# Single and combined edits in a nanobody designed against an Mth938-like protein

The target is the Mth938-like domain-containing protein of Caldichromatium japonicum.

Target sequence: MKFAEIEQTEGHLVEAHGPGWVRISGQRYTQGLILTPAEIVSPWGPACASELDLEHLLDLTRFAPEVILIGTGQTTALLDPLLQAPFIQQRIGVEWMTTAAACRTYNILVAEGRRVVAALIID

Starting nanobody, numbered sequentially along the chain: QVQLQESGGGLVQPGGSLRLSCAASGSSSRILIMGWYRQAPGKQREQVATIFITGAARYADSVKGRFTISRDNAKNTVYLQMNSLKPEDTAVYYCNAFYAVSKKGVDESWGQGTQVTVSS

This is the structural model for those sequences.
């Protein structure tokens, strides 16, 4: 009998969230962060979504994402569509939504085996 | 405004290697993405390899493991090392750059192209 390589669902997942906080892998975060299954980078990013710029989004490319999820805080912020242009060219999806929705979507996409990077503004 | 100049193309036998270079000039703007696209006769232009200013690289599946993209940010120059070349790699190779024109805006430049021919 051959052992198959054990596939483990490892890595960071969002456990809970609420106004002004997100809990990931037993830790509570109140500052903006980057979330991948492999690592959490905090603090990260602007205090509010209106301050997002190309440099913030370019920083996310180092995780080789298939999809970038932007949590814009407690409400959905209007983001400049021009921020998507470099990523569309590279076939990287960029989606923005409330941080609560981003947390749920991140967990779903990770469970589906997608390479996702979540950038969460926590306000 | 950003001008791109390719070099390094030519004729090579199957299994051979070439190294393409592309230098950007004409602006002090940050060049966010540089890369190589190619177009074979009768086909649409396709992405070969691109590299972000952060060093993150992406490759077409057909060239993974054979081609390596790198960039020198100080010189605003991108390189494509092409190994184990096949006849299907024959194409005009175009350099491309996306560069910042503001905190949220970008523009794009293309080079003139350099011919790569892989044949006996």

All structures and outcomes described here are computed predictions, and none has been measured.

1. Making F52S in the starting design is predicted to lower binding sharply. The binder's F52, in CDR2, lies against L58, T61 and Q90 of the target, and with serine in its place the model cannot position the nanobody reliably. A small hydroxyl side chain offers little of the nonpolar surface of a phenyl ring, which suggests that the interface depends on filling this space. The starting design is retained.

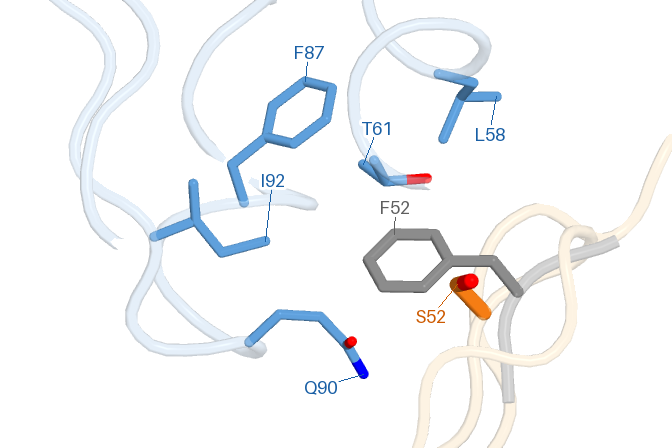
Close-up of F52S with target residues L58, T61, F87, Q90 and I92, showing the old side chain in gray, the new one in orange and the target's residues in blue. Each close-up shows one of several predicted models, with close polar atoms joined by dashes; some don't hold up in repeat predictions, and the text doesn't count them.

2. With L32G, I33H and F52G together, the modelled interaction is severely undermined. Before the edits, the binder's CDR1 residues L32 and I33 rest on the target, the former on L58 and the latter on P86 and Q90, while F52 covers L58, T61 and Q90. The mutant deletes two hydrophobic side chains and makes another more polar, and no dependable complex emerges. Given the first mutant, losing the ring at 52 could be enough, so the cost of the CDR1 edits is unknown. None is kept.

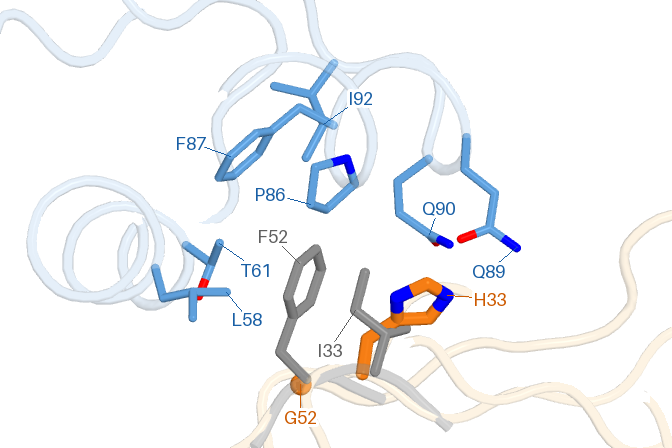
Close-up of I33H and F52G, with the mutant laid onto the earlier design's pose, beside target residues L58, T61, P86, F87, Q89, Q90 and I92.

3. The mutant G105S shows a gain in predicted affinity. Glycine at this CDR3 position only grazes the target's L54, whereas serine packs against its L82. Elsewhere, the binder's F52 reaches the target's F87, its K104 trades the target's D80 for D53, and its N96 loses a hydrogen bond to the target's Q89. Serine adds a little surface and restricts the backbone more than glycine does, and either effect might help seat the loop. This mutant becomes the best design so far.

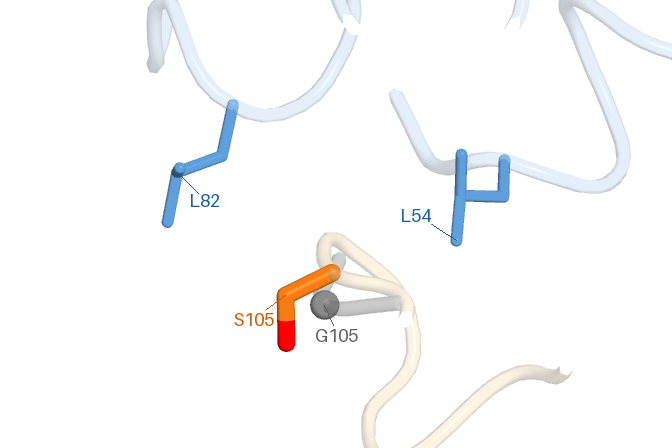
Close-up of G105S with target residues L54 and L82.

4. R30H, when placed in the best design so far, shifts predicted binding unfavorably. The binder's R30, in CDR1, forms a salt bridge with E55 on a target helix. Histidine is shorter and mostly uncharged at neutral pH, and it scarcely reaches that glutamate. The binder's S105 also leaves the target's L82, and new hydrogen bonds from its N96 and E108 to the target's Q89 do not make up the difference. In this pose the charge pair appears useful, and arginine stays.

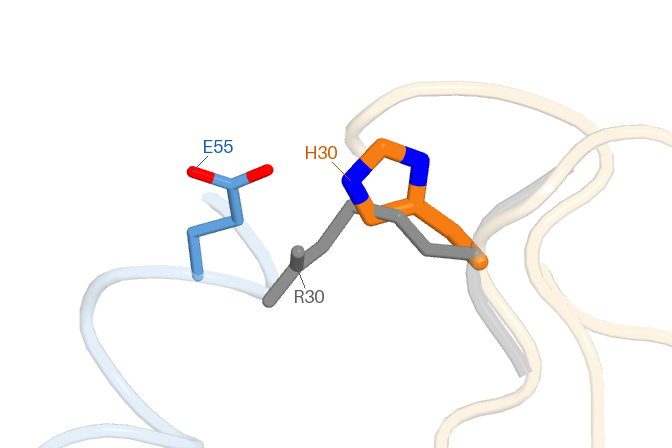
Close-up of R30H with target residue E55.

5. Relative to the best design so far, R30P, L32A and T50R together leave the predicted association about the same. Proline gives up the salt bridge to the target's E55, and alanine keeps the target's L58 but loses L54. In CDR2, arginine hydrogen-bonds to the backbone of the target's Q90, without the packing that threonine had on that residue. The nanobody also shifts: its I33 moves from the target's P86 to T61, its F52 leaves L58 and F87 and meets A64, and its I53 meets R62. These new contacts may offset the losses, so the salt bridge seems dispensable in at least one arrangement. The edits are not adopted.

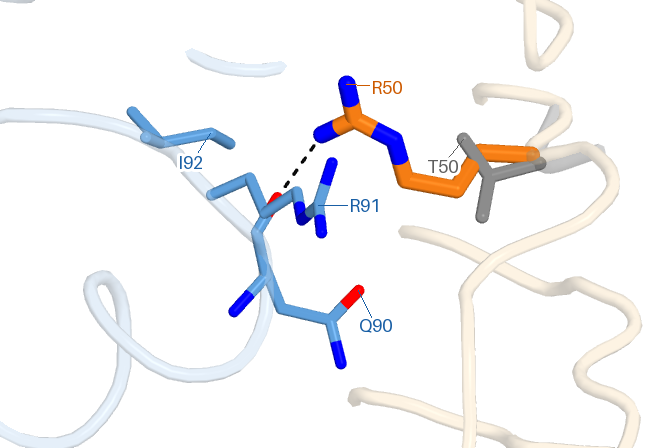
Close-up of T50R, with the old binder laid onto the new pose, beside target residues Q90, R91 and I92.

6. As a variant of the best design so far, T50Y is predicted to be a weaker binder. The binder's T50 both packs on and hydrogen-bonds to the target's Q90. Tyrosine also packs there and bonds to the Q90 backbone, but the binder's R58 loses its own hold on that residue. The binder's F98 gains contact with the target's P86, and its E108 bonds to Q89, without rescuing the result. The bulky ring may crowd its neighbor, although size alone is an uncertain explanation, since arginine is tolerated at 50 in the shifted fifth mutant. Threonine is retained.

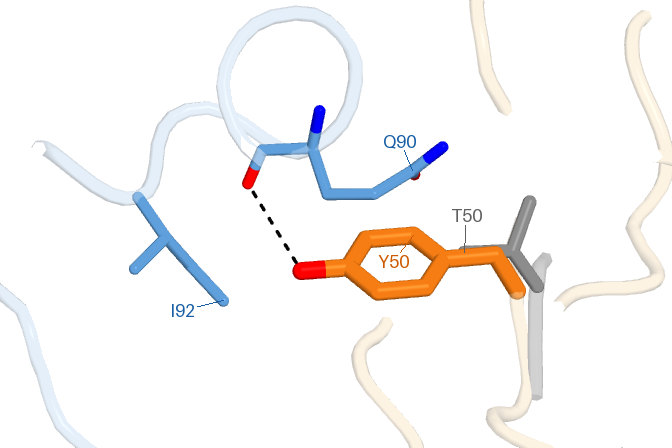
Close-up of T50Y with target residues Q90 and I92.

7. If R58N, V106T and E108Q are made together, predicted binding goes up. The binder's R58, in CDR2, packs on the target's Q90 and bonds to its backbone, while asparagine only brushes it. In CDR3, T106 keeps valine's contact with the target's L54 but not with P86, which the binder's F98 now packs against. Position 108 remains marginal to the target's Q89. The direct contacts therefore do not explain the gain. One possibility is relief of repulsion, because R58 lies near the target's R115 in the starting complex, but no mutant separates the edits. All three pass into the best design so far.

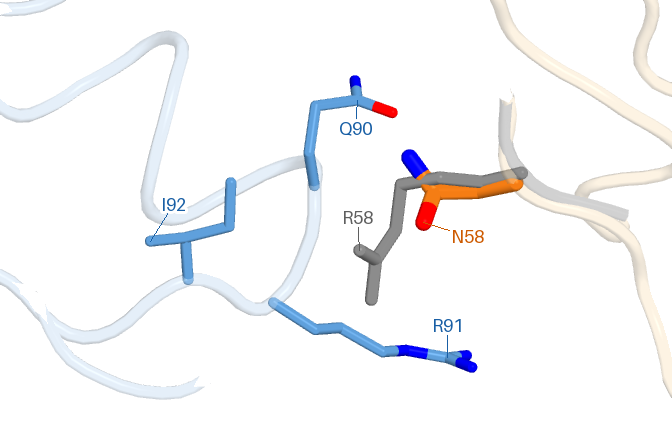
Close-up of R58N with target residues Q90, R91 and I92.

8. With A56N, the modelled interaction is essentially undisturbed. Alanine at this CDR2 position makes only glancing contact with the target's T61, and asparagine adds a hydrogen bond to that residue's backbone. An amide must give up bonds to water to form such a contact, which may be why it brings no clear benefit. Alanine stays.

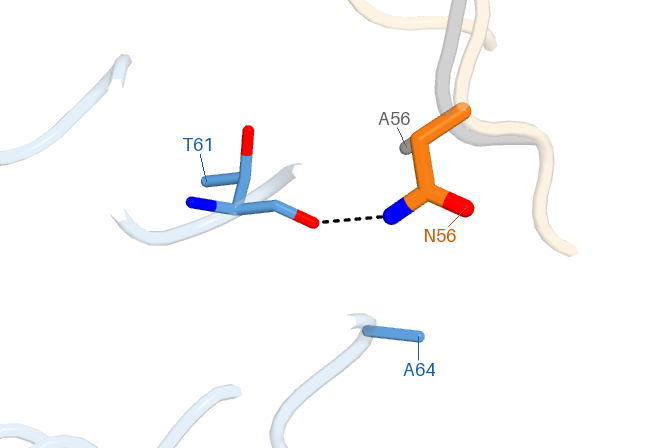
Close-up of A56N with target residues T61 and A64.

9. The mutant combining F52M, K104N and Q108R shows a large loss of predicted affinity. In the best design so far, the binder's F52 sits among the target's L58, T61, F87, Q90 and I92. Its K104, in CDR3, bonds to the backbone of the target's S50, packs on D53 and pairs backbone to backbone with L83. The mutant docks differently, with M52 against the target's L69, E95 and T105, N104 bonded to its R115, and R108, in place of a light touch on Q89, bonded to the backbones of its I88 and I92. Altering two well-connected residues at once plausibly destabilizes the original pose, though no single edit can be blamed. The mutant is set aside.

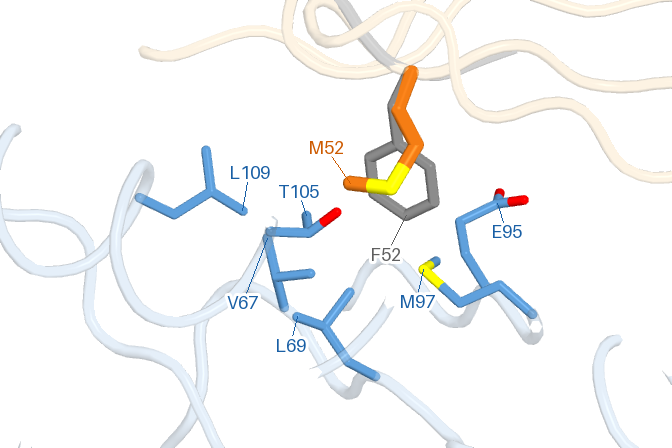
Close-up of F52M, with the old binder laid onto the new pose, beside target residues V67, L69, E95, M97, T105 and L109.

10. L32N, T50H and K104V, placed together in the best design so far, shift predicted binding very unfavorably. Polar N32 only skims the target's L58 and T61, where leucine packed on L54 and L58. H50 bonds to the backbone of the target's Q90 but no longer packs on it. Short, branched V104 loses all of lysine's contacts and merely grazes the target's L54. As the pose slides, the binder's R30, I33 and F52 part from the target's E55, P86 and L58, respectively. F52 meets the target's A64 and P65, and the binder's framework Q47 meets R91, which is apparently poor compensation. The edits share the outcome, and none is kept.

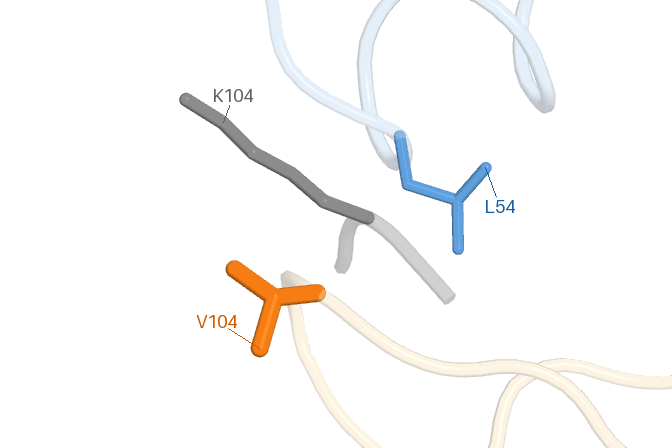
Close-up of K104V, with the old binder laid onto the new pose, beside target residue L54.

11. Relative to the best design so far, R30K, I33W and K104M together greatly weaken the predicted association. The original residues engage the target at E55 (R30), at P86 and Q90 (I33), and at S50, D53 and L83 (K104), but the mutant yields no trustworthy pose. Lysine preserves the charge at 30, whereas tryptophan may be too large at 33, and methionine lacks the amino group that lysine offers at 104. Which change matters most is unresolved, and all are discarded.

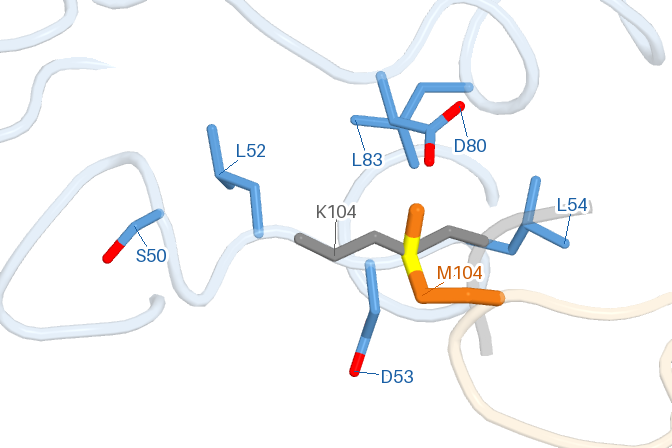
Close-up of K104M with target residues S50, L52, D53, L54, D80 and L83.

12. As a variant of the best design so far, F52M alone is expected to bind less well. Methionine retains the target's T61, F87 and Q90 but loses L58 and I92. The binder's I33 and T50 stop packing on the target's Q90, and its T54 loses a hydrogen bond to T61. In exchange, the binder's A56 and N58 bond to Q90 and its F98 meets the target's A85. A flexible hydrophobic chain seems to fill only part of the space that the flat ring occupies. The loss is milder than in the ninth mutant, which implicates K104N, Q108R or the combination there. Phenylalanine stays.

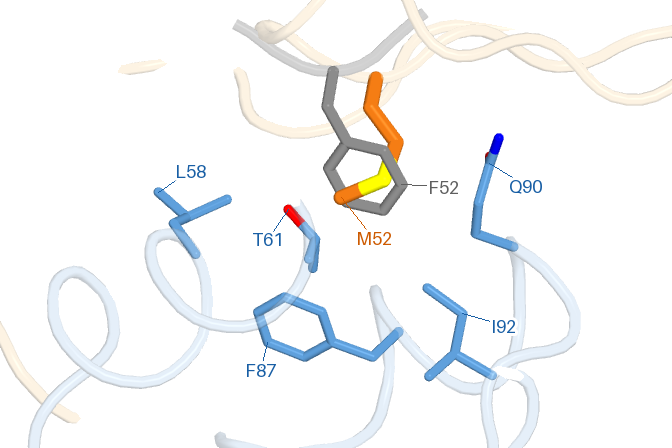
Close-up of F52M with target residues L58, T61, F87, Q90 and I92.

13. Making F98I raises predicted binding. The binder's F98, in CDR3, packs on the target's P86 and Q89, while the smaller isoleucine only lightly touches these and Q90. The one contact gained elsewhere is packing of the binder's R30 on the target's E55, so the contacts account poorly for the improvement. A compact side chain may let the surrounding loops settle more comfortably. The mutant becomes the best design so far.

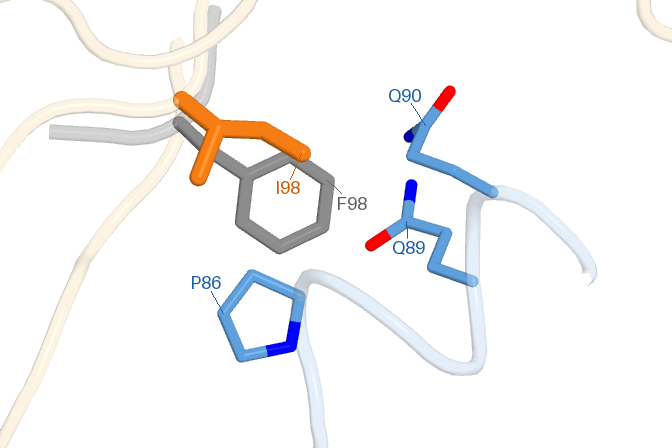
Close-up of F98I with target residues P86, Q89 and Q90.

14. Owing to F52L, the modelled interaction is strongly undermined. Leucine holds the target's T61 and Q90 but loses L58, F87 and I92, the hydrophobic members of the site. The binder's T50 also stops packing on the target's Q90, and its T54 on L58. Together with the serine and methionine mutants, this suggests that hydrophobicity alone is insufficient and that the breadth and shape of the ring matter. The edit is rejected.

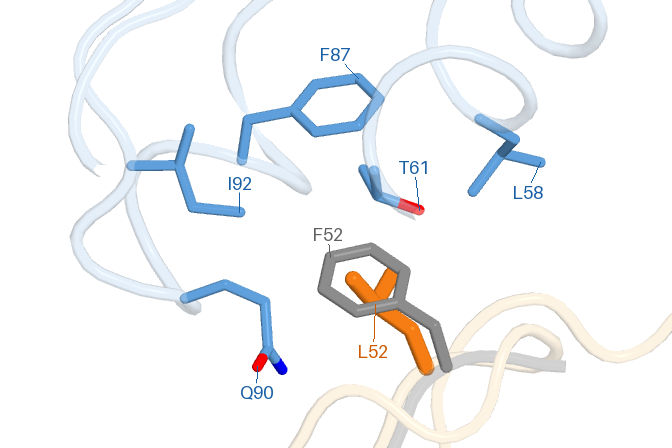
Close-up of F52L with target residues L58, T61, F87, Q90 and I92.

15. The mutant A56N, now in the background containing I98, has about the same predicted affinity as the best design so far. Asparagine this time packs on the target's T61, which alanine hardly reaches. As in the eighth mutant, closer contact brings no evident advantage, so this position probably contributes little. Alanine is again retained.

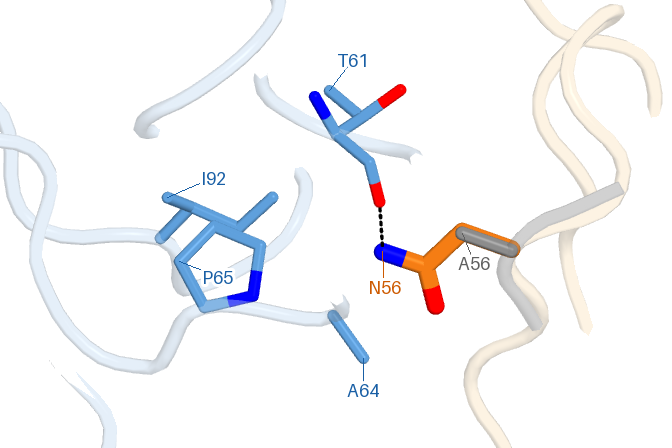
Close-up of A56N with target residues T61, A64, P65 and I92.

16. I33L, when placed in the best design so far, lowers predicted binding. The binder's I33 packs on both P86 and Q90 of the target, whereas leucine keeps only Q90, and a new contact between the binder's L32 and the target's L58 does not compensate. The two side chains are isomers, so the difference probably lies in shape, with isoleucine's branch close to the backbone better placed to meet the proline. Isoleucine stays.

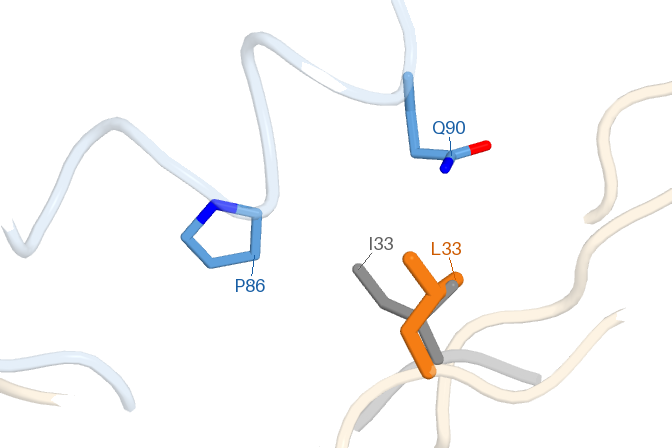
Close-up of I33L with target residues P86 and Q90.

The best design overall is the thirteenth mutant, which carries R58N, F98I, G105S, V106T and E108Q. It is predicted to bind far better than the starting nanobody, and its interface is modelled with confidence.

Final sequence: QVQLQESGGGLVQPGGSLRLSCAASGSSSRILIMGWYRQAPGKQREQVATIFITGAANYADSVKGRFTISRDNAKNTVYLQMNSLKPEDTAVYYCNAIYAVSKKSTDQSWGQGTQVTVSS

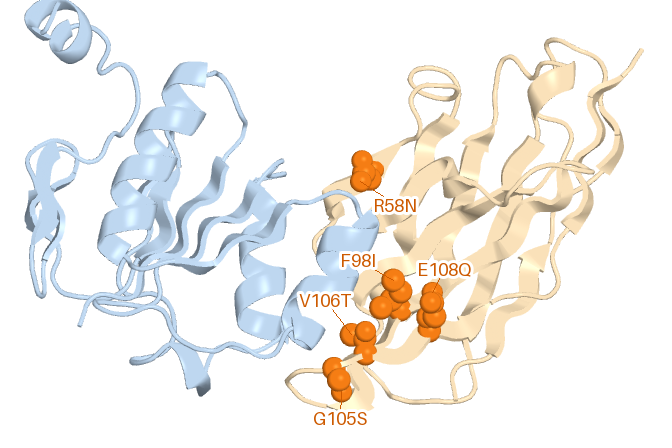
The whole final complex, with the target in pale blue, the binder in pale orange and the side chains that differ from the start as orange spheres.

Against this largely helical site, the predictions most clearly favor phenylalanine at binder position 52, spanning the target's L58, T61, F87, Q90 and I92. Around it, they favor isoleucine at 33 against the target's P86 and Q90, and threonine at 50 to pack on and bond to Q90. Arginine at 30 is preferred to histidine opposite the target's E55. In the final model, the binder's L32 rests on the target's L54, its I53 and T54 on L58, and its T54 and N58 bond to T61 and the Q90 backbone, respectively.

In CDR3, the predictions favor serine over glycine at 105, beside the target's L82, and isoleucine over phenylalanine at 98. The binder's K103 and T106 engage the target's L54, and its K104 reaches the target's S50, D53 and L83. Every mutant lacking K104 fares much worse, although each carries other edits, just as N58, T106 and Q108 are supported only as a group. The substitutions predicted to be worth avoiding are small or aliphatic side chains at 52, leucine at 33, tyrosine at 50 and histidine at 30, while asparagine at 56 is expected to add little.